Biochemist: What surface does this 93-residue minibinder cover? Its target is a bacterial stress-response A/B barrel domain-containing protein.

Target sequence: MTATAEEILMVCWALNEPEDEDQVRELTSAIEGQSEIPGVLTIEHGPRTKRVDWEGPDNQFDYAMVLTFDNFDSVRKYPPHPIHQHLVATIQRLGSDIRGFWIDPVRSCPPIRSVF

Starting binder: MDDEVRALFEGLGMPEEEYRQHYNAAERGFNNLLARRGINLSPDDARRVQDALLRRPLRRARSSDQAVFAILWFQMQGFSEASLQEEIRRHAQ

Predicted structure:
């Protein structure tokens, strides 16, 4: 059975010293450690791109991550997981202004006309 | 945890073992936040502030699934700085 994402978590935050390579490495190691959390399917992360200088996009963050989960039971176990707690503590120490967004992915919906 | 927070979890059908794990993790995170900010509160005052902030999204939750999202929102410091300072003034007397 192919693992299909049931939930998506998007998180972004500001960094106190975004140019400090050791701090960024500590952060990225903590983010990537989440691959050991049961049910985490993918982890994408990185600094805010500097290629975007248009006025419309939100530029009030320095770093973001996107996680996908295989099912909601895995999501229910995520908040208390020690790896997640370690990451939160790392972000709290190295950054600020954390914003999180939960998304129900649209994978496939029954066509409304096929109800009949 | 205060009686209202417990009642909110139980009213949404979350098993006690589960909501205790979530609550304990959220409490550790909140105490770390207070320490990093240099905010000196008694343990009882810290818990009162924590529970006041957590009650807000929990009251809006309509299922145990939504309660999990509320707890994670709290861990991610979804509450505003103004709300944090207001609850400190209200409950840390």
């Amino acid at each position: 059975m192919t693992a299909t994402a049931e939930e998506i978590l998007m998180v972004c935050w500001a960094l106190n010293e975004p140019e400090d390579e050791d701090q960024v490495r500590e952060l990225t190691s903590a983010i990537e450690g989440q691959s050991e959390i049961p049910g985490v399917l993918t982890i994408e992360h990185g600094p805010r791109t500097k290629r975007v200088d248009w006025e419309g996009p939100d530029n009030q963050f320095d770093y973001a991550m996107v996680l996908t989960f295989d099912n909601f039971d895995s999501v229910r176990k995520y908040p208390p997981h020690p790896i997640h707690q370690h990451l939160v503590a790392t972000i709290q120490r190295l950054g600020s202004d954390i914003r999180g967004f939960w998304i129900d992915p649209v994978r496939s919906c029954p066509p409304i006309r096929s109800v009949f | 945890m205060d009686d209202e927070v417990r009642a909110l979890f139980e009213g949404l059908g979350m098993p006690e073992e589960e909501y205790r794990q979530h609550y304990n993790a959220a409490e550790r995170g909140f105490n770390n936040l207070l320490a990093r900010r240099g905010i000196n509160l008694s343990p009882d005052d810290a818990r009162r502030v924590q529970d006041a902030l957590l009650r807000r999204p929990l009251r809006r939750a309509r299922s145990s699934d939504q309660a999990v999202f509320a707890i994670l929102w709290f861990q991610m410091q979804g509450f505003s700085e103004a709300s944090l300072q207001e609850e400190i003034r209200r409950h840390a007397q």

Structural biologist: Binder helices 2 and 4 cover a largely helical stretch of the target, from F72 to R93, and neighbouring strand residues such as V11 and W102. All structures and outcomes here are computed, not measured.

Biochemist: What does the swap R28V do?

Structural biologist: Binder R28, in helix 2, only grazes target Q85. The mutant ranks far better and becomes the current lead. Valine also just grazes Q85, so contacts don't explain the gain; shedding a long, charged side chain may help.

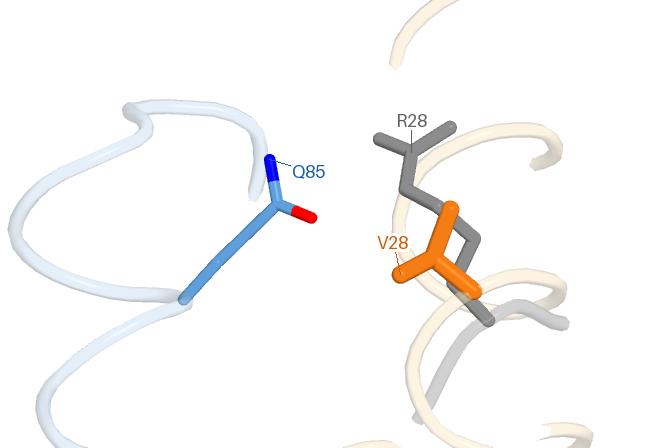
R28V beside target Q85, with the old side chain gray, the new one orange and target residues blue. Each close-up shows one of several predicted models, with close polar atoms joined by dashes; the text counts only contacts that most of the models share.

Biochemist: And D65T/V68Q, on that lead?

Structural biologist: In binder helix 4, D65 rests against target F72 and forms a salt bridge with R76, while V68 contacts target R76 and P79. The predicted loss is large, so the lead stays. No reliable pose emerges, but losing the charge or burying a polar amide could be responsible.

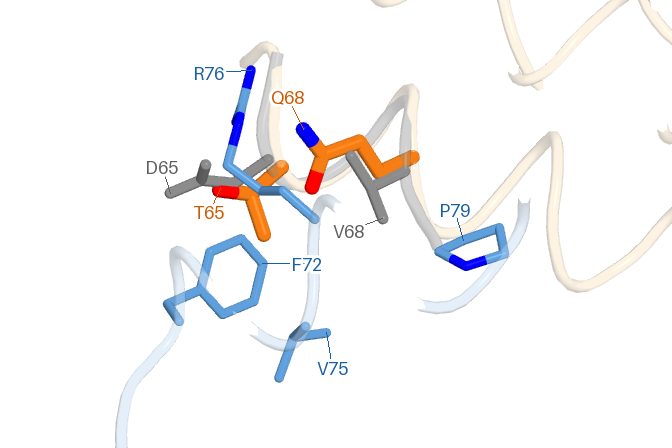
D65T/V68Q laid onto the earlier design's pose, with target F72, V75, R76 and P79.

Biochemist: What about H22Y/R36E/Q75H?

Structural biologist: Binder H22 hydrogen-bonds to the target's R76 backbone and touches P79 and P80. Binder R36 lies against target Q92 and R93, and binder Q75 touches target P79 and bonds to its backbone. This mutant ranks far worse. Tyrosine keeps the histidine's contacts, but E36 loses Q92, H75 loses the backbone bond, and binder A25 and Q77 slip off target P80 and Q92, respectively. No single swap can be blamed.

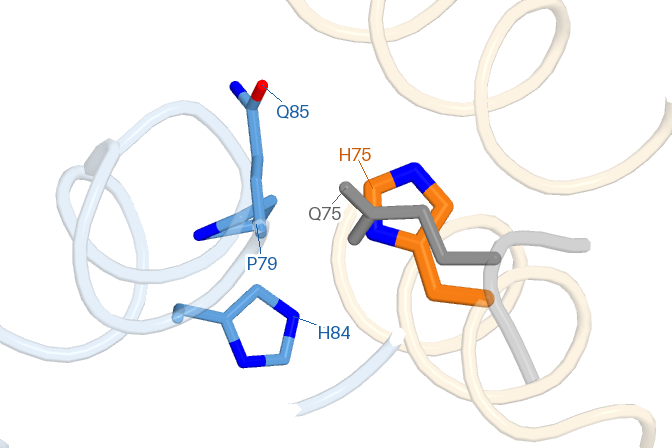
Q75H with target P79, H84 and Q85.

Biochemist: How does S63D/F69I fare?

Structural biologist: Binder S63, in a loop, has no lasting contact, while F69, in helix 4, meets target F72 and W102. The pair is predicted to boost binding and is carried forward. D63 stays free and I69 keeps both aromatic partners; binder V68 gains target V75, and binder Q75 a hydrogen bond to target H84. Isoleucine may let the helix settle better, though this mutant cannot separate the swaps.

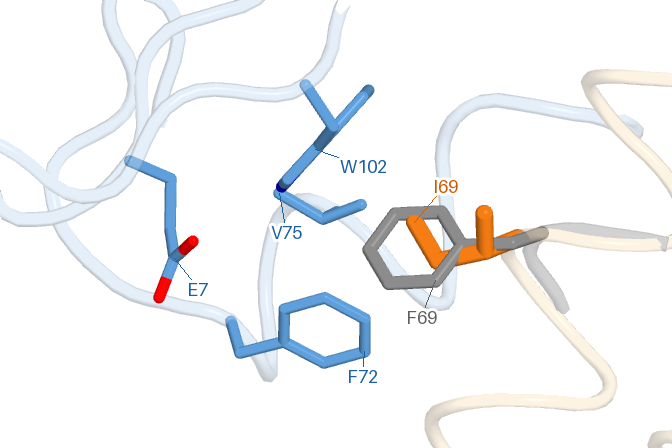
F69I with target E7, F72, V75 and W102.

Biochemist: And N32S/R36S/W73E?

Structural biologist: In binder helix 2, N32 brushes target A89 and Q92, while R36 contacts target Q92 and R93 and bonds to the Q92 backbone. Binder W73, in helix 4, has no steady partner. The mutant outperforms in silico and becomes the current lead. S36 scarcely reaches Q92, but S32 and the backbones of binder G29 and L33 now hydrogen-bond to it. Smaller side chains plausibly let Q92 approach the helix, though the credit belongs to the set.

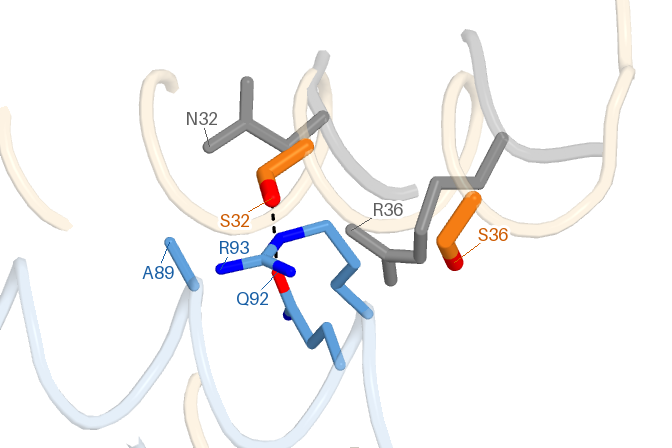
N32S/R36S with target A89, Q92 and R93.

Biochemist: What happens with Q21A?

Structural biologist: Binder Q21, in helix 2, leans on target P80. The ranking is about the same, so the lead keeps glutamine. Alanine still touches P80, suggesting the amide adds little.

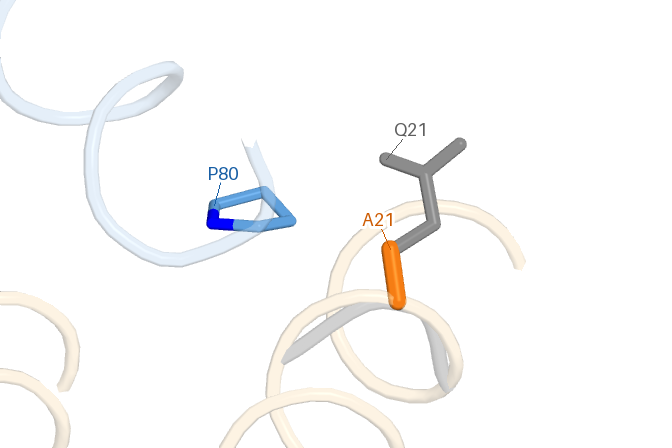
Q21A beside target P80.

Biochemist: And D63S?

Structural biologist: Binder D63 has no regular target contact, and restoring serine leaves predicted binding essentially unchanged. Serine finds no partner either, which points to F69I as the source of that earlier pair's gain. The lead keeps D63.

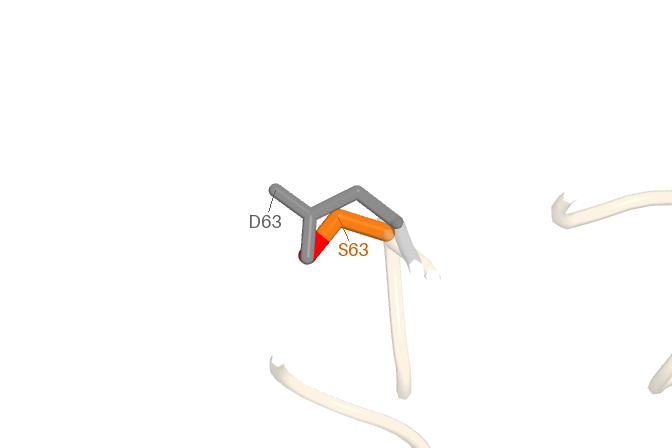
D63S, with no target residue near enough to draw.

Biochemist: What about E18Q/S32N/L72I?

Structural biologist: In binder helix 2, E18 forms a salt bridge with target R76, and S32 bonds to target Q92. Binder L72, in helix 4, nestles against target Y78, P79 and W102. The mutant is predicted to destabilize the complex greatly. I72 keeps those partners, but the salt bridge goes, as do the hydrogen bonds from binder S64 to R76 and from binder positions 29, 32 and 33 to Q92. Those polar losses are the likely cause, with each swap's share unknown.

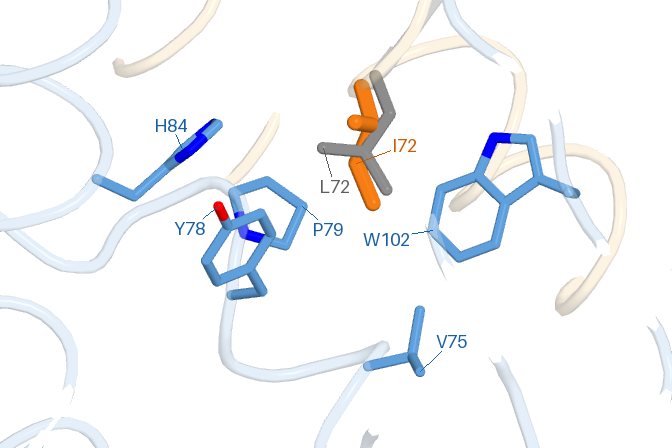
L72I with target V75, Y78, P79, H84 and W102.

Biochemist: How does I69E rank?

Structural biologist: Binder I69 sits against target F72 and W102. The mutant ranks far worse. Glutamate hardly reaches either ring, probably because a carboxylate prefers water to this hydrophobic patch.

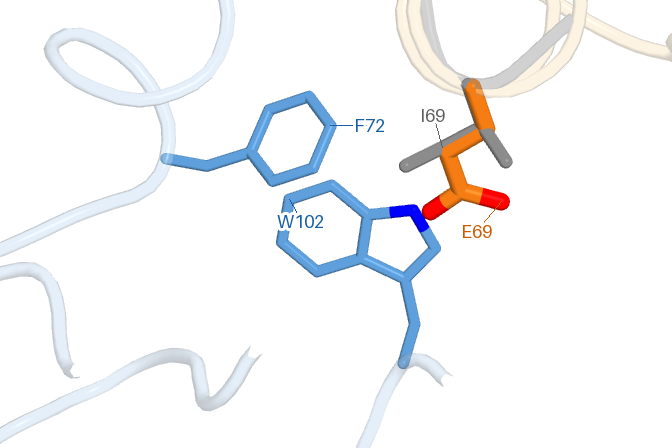
I69E with target F72 and W102.

Biochemist: And L33Q?

Structural biologist: Binder L33 bonds to target Q92 through its backbone. The mutant ranks about level and is not kept. Glutamine lies against Q92 instead, and changes elsewhere may cancel out: for example, binder G29 loses its backbone bond to Q92 while binder Q75 gains one.

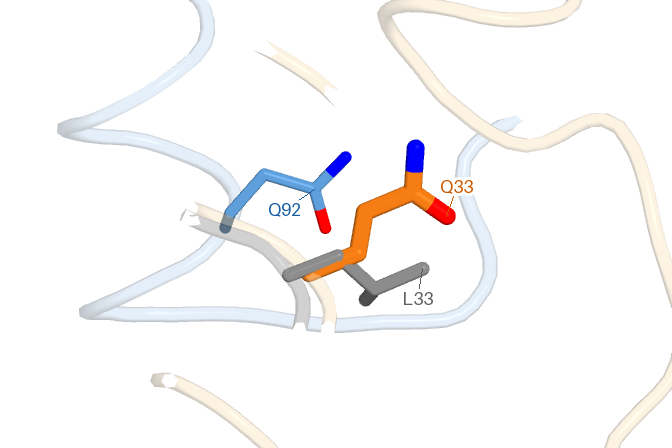
L33Q beside target Q92.

Biochemist: What does D65M do?

Structural biologist: Binder D65 touches target F72 and pairs with the charge of R76. The swap is predicted to diminish binding. Methionine touches both but cannot form the salt bridge, and binder V68 and I69 lose F72. The charge appears to matter more than added hydrophobic surface.

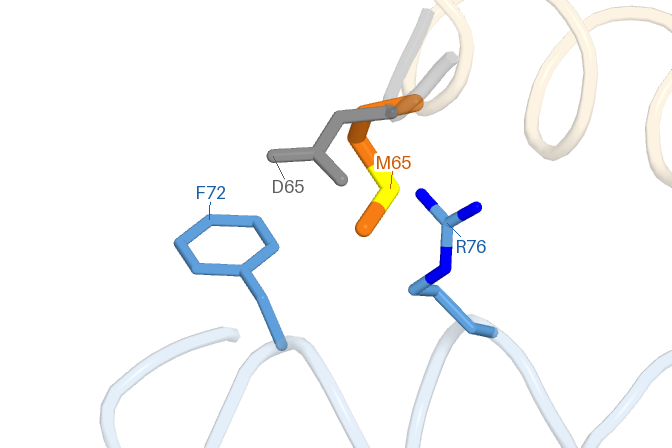
D65M with target F72 and R76.

Biochemist: And A25L?

Structural biologist: Binder A25, in helix 2, fits against target P80 and Q85. The mutant underperforms badly in silico. It cannot be placed on the target with confidence; my inference is that leucine is too big for the space.

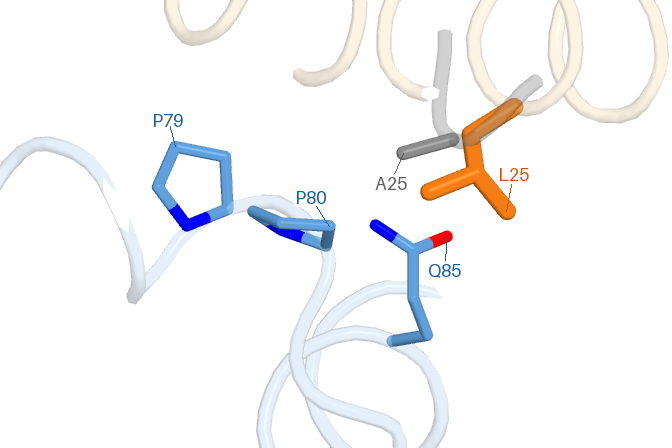
A25L with target P79, P80 and Q85.

Biochemist: What about S36V/I71L/L72V?

Structural biologist: Binder S36 skims target Q92, binder I71 in helix 4 skims target P79, and binder L72 contacts target Y78, P79 and W102. The result is a predicted loss. V36 gains packing with target Q92 and R93, but L71 has no steady contact, V72 loses Y78, and binder G29 loses its bond to Q92. Valine may be too short at 72, although the other swaps could contribute.

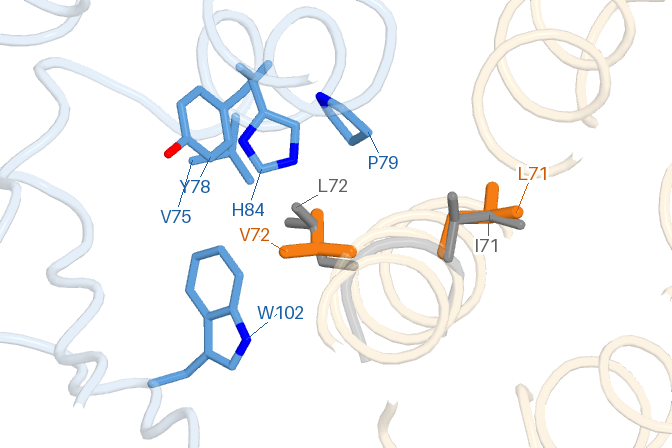
I71L/L72V with target V75, Y78, P79, H84 and W102.

Biochemist: How about V28Y/S64E/Q77L?

Structural biologist: Binder V28 grazes target Q85, binder S64 in helix 4 hydrogen-bonds to target R76, and binder Q77, in a loop, brushes target Q92 and I98. The mutant ranks worse. Y28 now rests on Q85, E64 forms a salt bridge with R76, and L77 stays peripheral, so the contacts don't account for the loss.

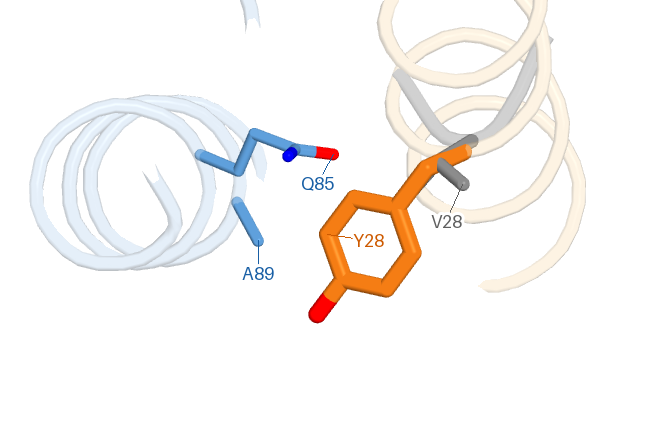
V28Y with target Q85 and A89.

Biochemist: And A25S/L72V?

Structural biologist: Binder A25 meets target P80 and Q85, and binder L72 meets target Y78, P79 and W102. The pair is predicted to destabilize the complex. Serine keeps alanine's partners, while valine again loses Y78. That fits a need for leucine's reach, though a polar group at 25 may also cost something.

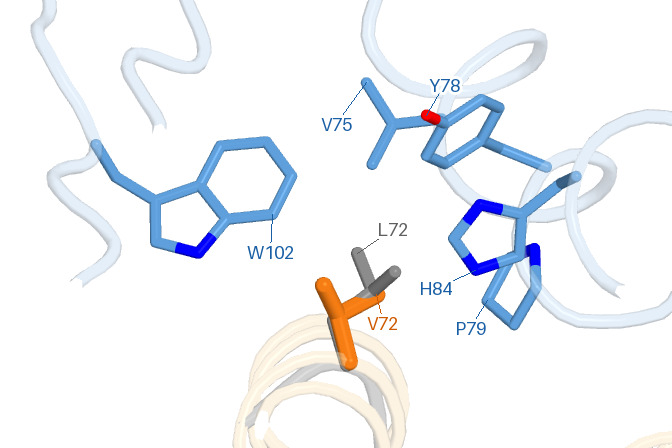
L72V with target V75, Y78, P79, H84 and W102.

Biochemist: What happens with D65L?

Structural biologist: Binder D65 has its contact with target F72 and its salt bridge to R76. This mutant underperforms in silico. Leucine retains only F72, so, as with methionine, the missing charge is the likely reason.

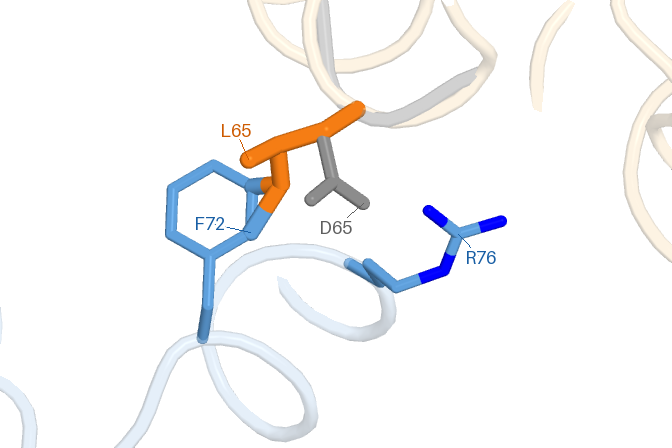
D65L with target F72 and R76.

Biochemist: And M76A?

Structural biologist: Binder M76, in helix 4, reaches target V11, I98 and G100. Predicted binding hardly moves, and the lead keeps methionine. Alanine holds only I98, suggesting the longer reach contributes little.

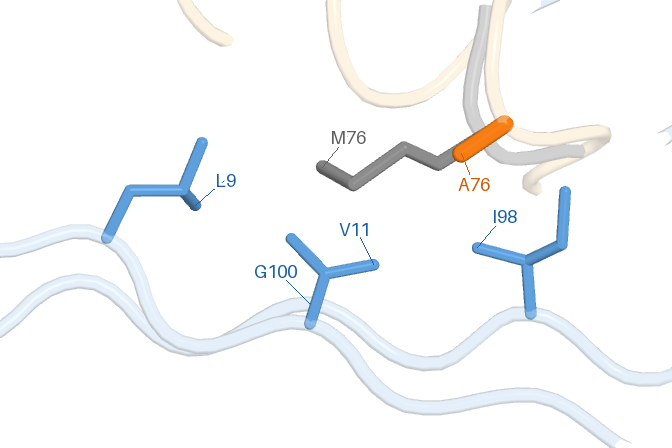
M76A with target L9, V11, I98 and G100.

Biochemist: Which design ranks best overall?

Structural biologist: The one carrying R28V/N32S/R36S/S63D/F69I/W73E. It ranks far better than the start, and its interface is predicted with confidence.

Its sequence: MDDEVRALFEGLGMPEEEYRQHYNAAEVGFNSLLASRGINLSPDDARRVQDALLRRPLRRARDSDQAVIAILEFQMQGFSEASLQEEIRRHAQ

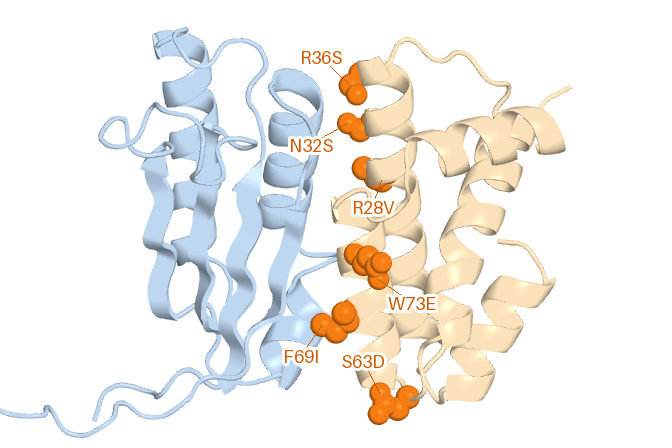
The whole final complex, with the target pale blue, the binder pale orange and side chains that differ from the start as orange spheres.

Biochemist: So what does this target want from a binder?

Structural biologist: The predictions favor a hydrophobic centre with polar anchors on either side. On binder helix 4, V68, I69 and L72 cover target F72, V75, Y78, P79 and W102, with isoleucine apparently preferable to phenylalanine at 69.

One anchor is target R76, held by acidic binder residues E18 and D65 and a hydrogen bond from S64. The other is target Q92, which bonds to helix 2 in the design with small serines at binder positions 32 and 36. Binder H22 and Q75 add hydrogen bonds to the target backbone, and near target Q85 the predictions favor compact binder residues: alanine at 25 and valine at 28.

They disfavor a negative charge at binder position 69, bulk at 25, arginine at 28, hydrophobic replacements for D65 and probably a shorter side chain at 72. Binder positions 21, 33, 63 and 76 tolerate the swaps tried.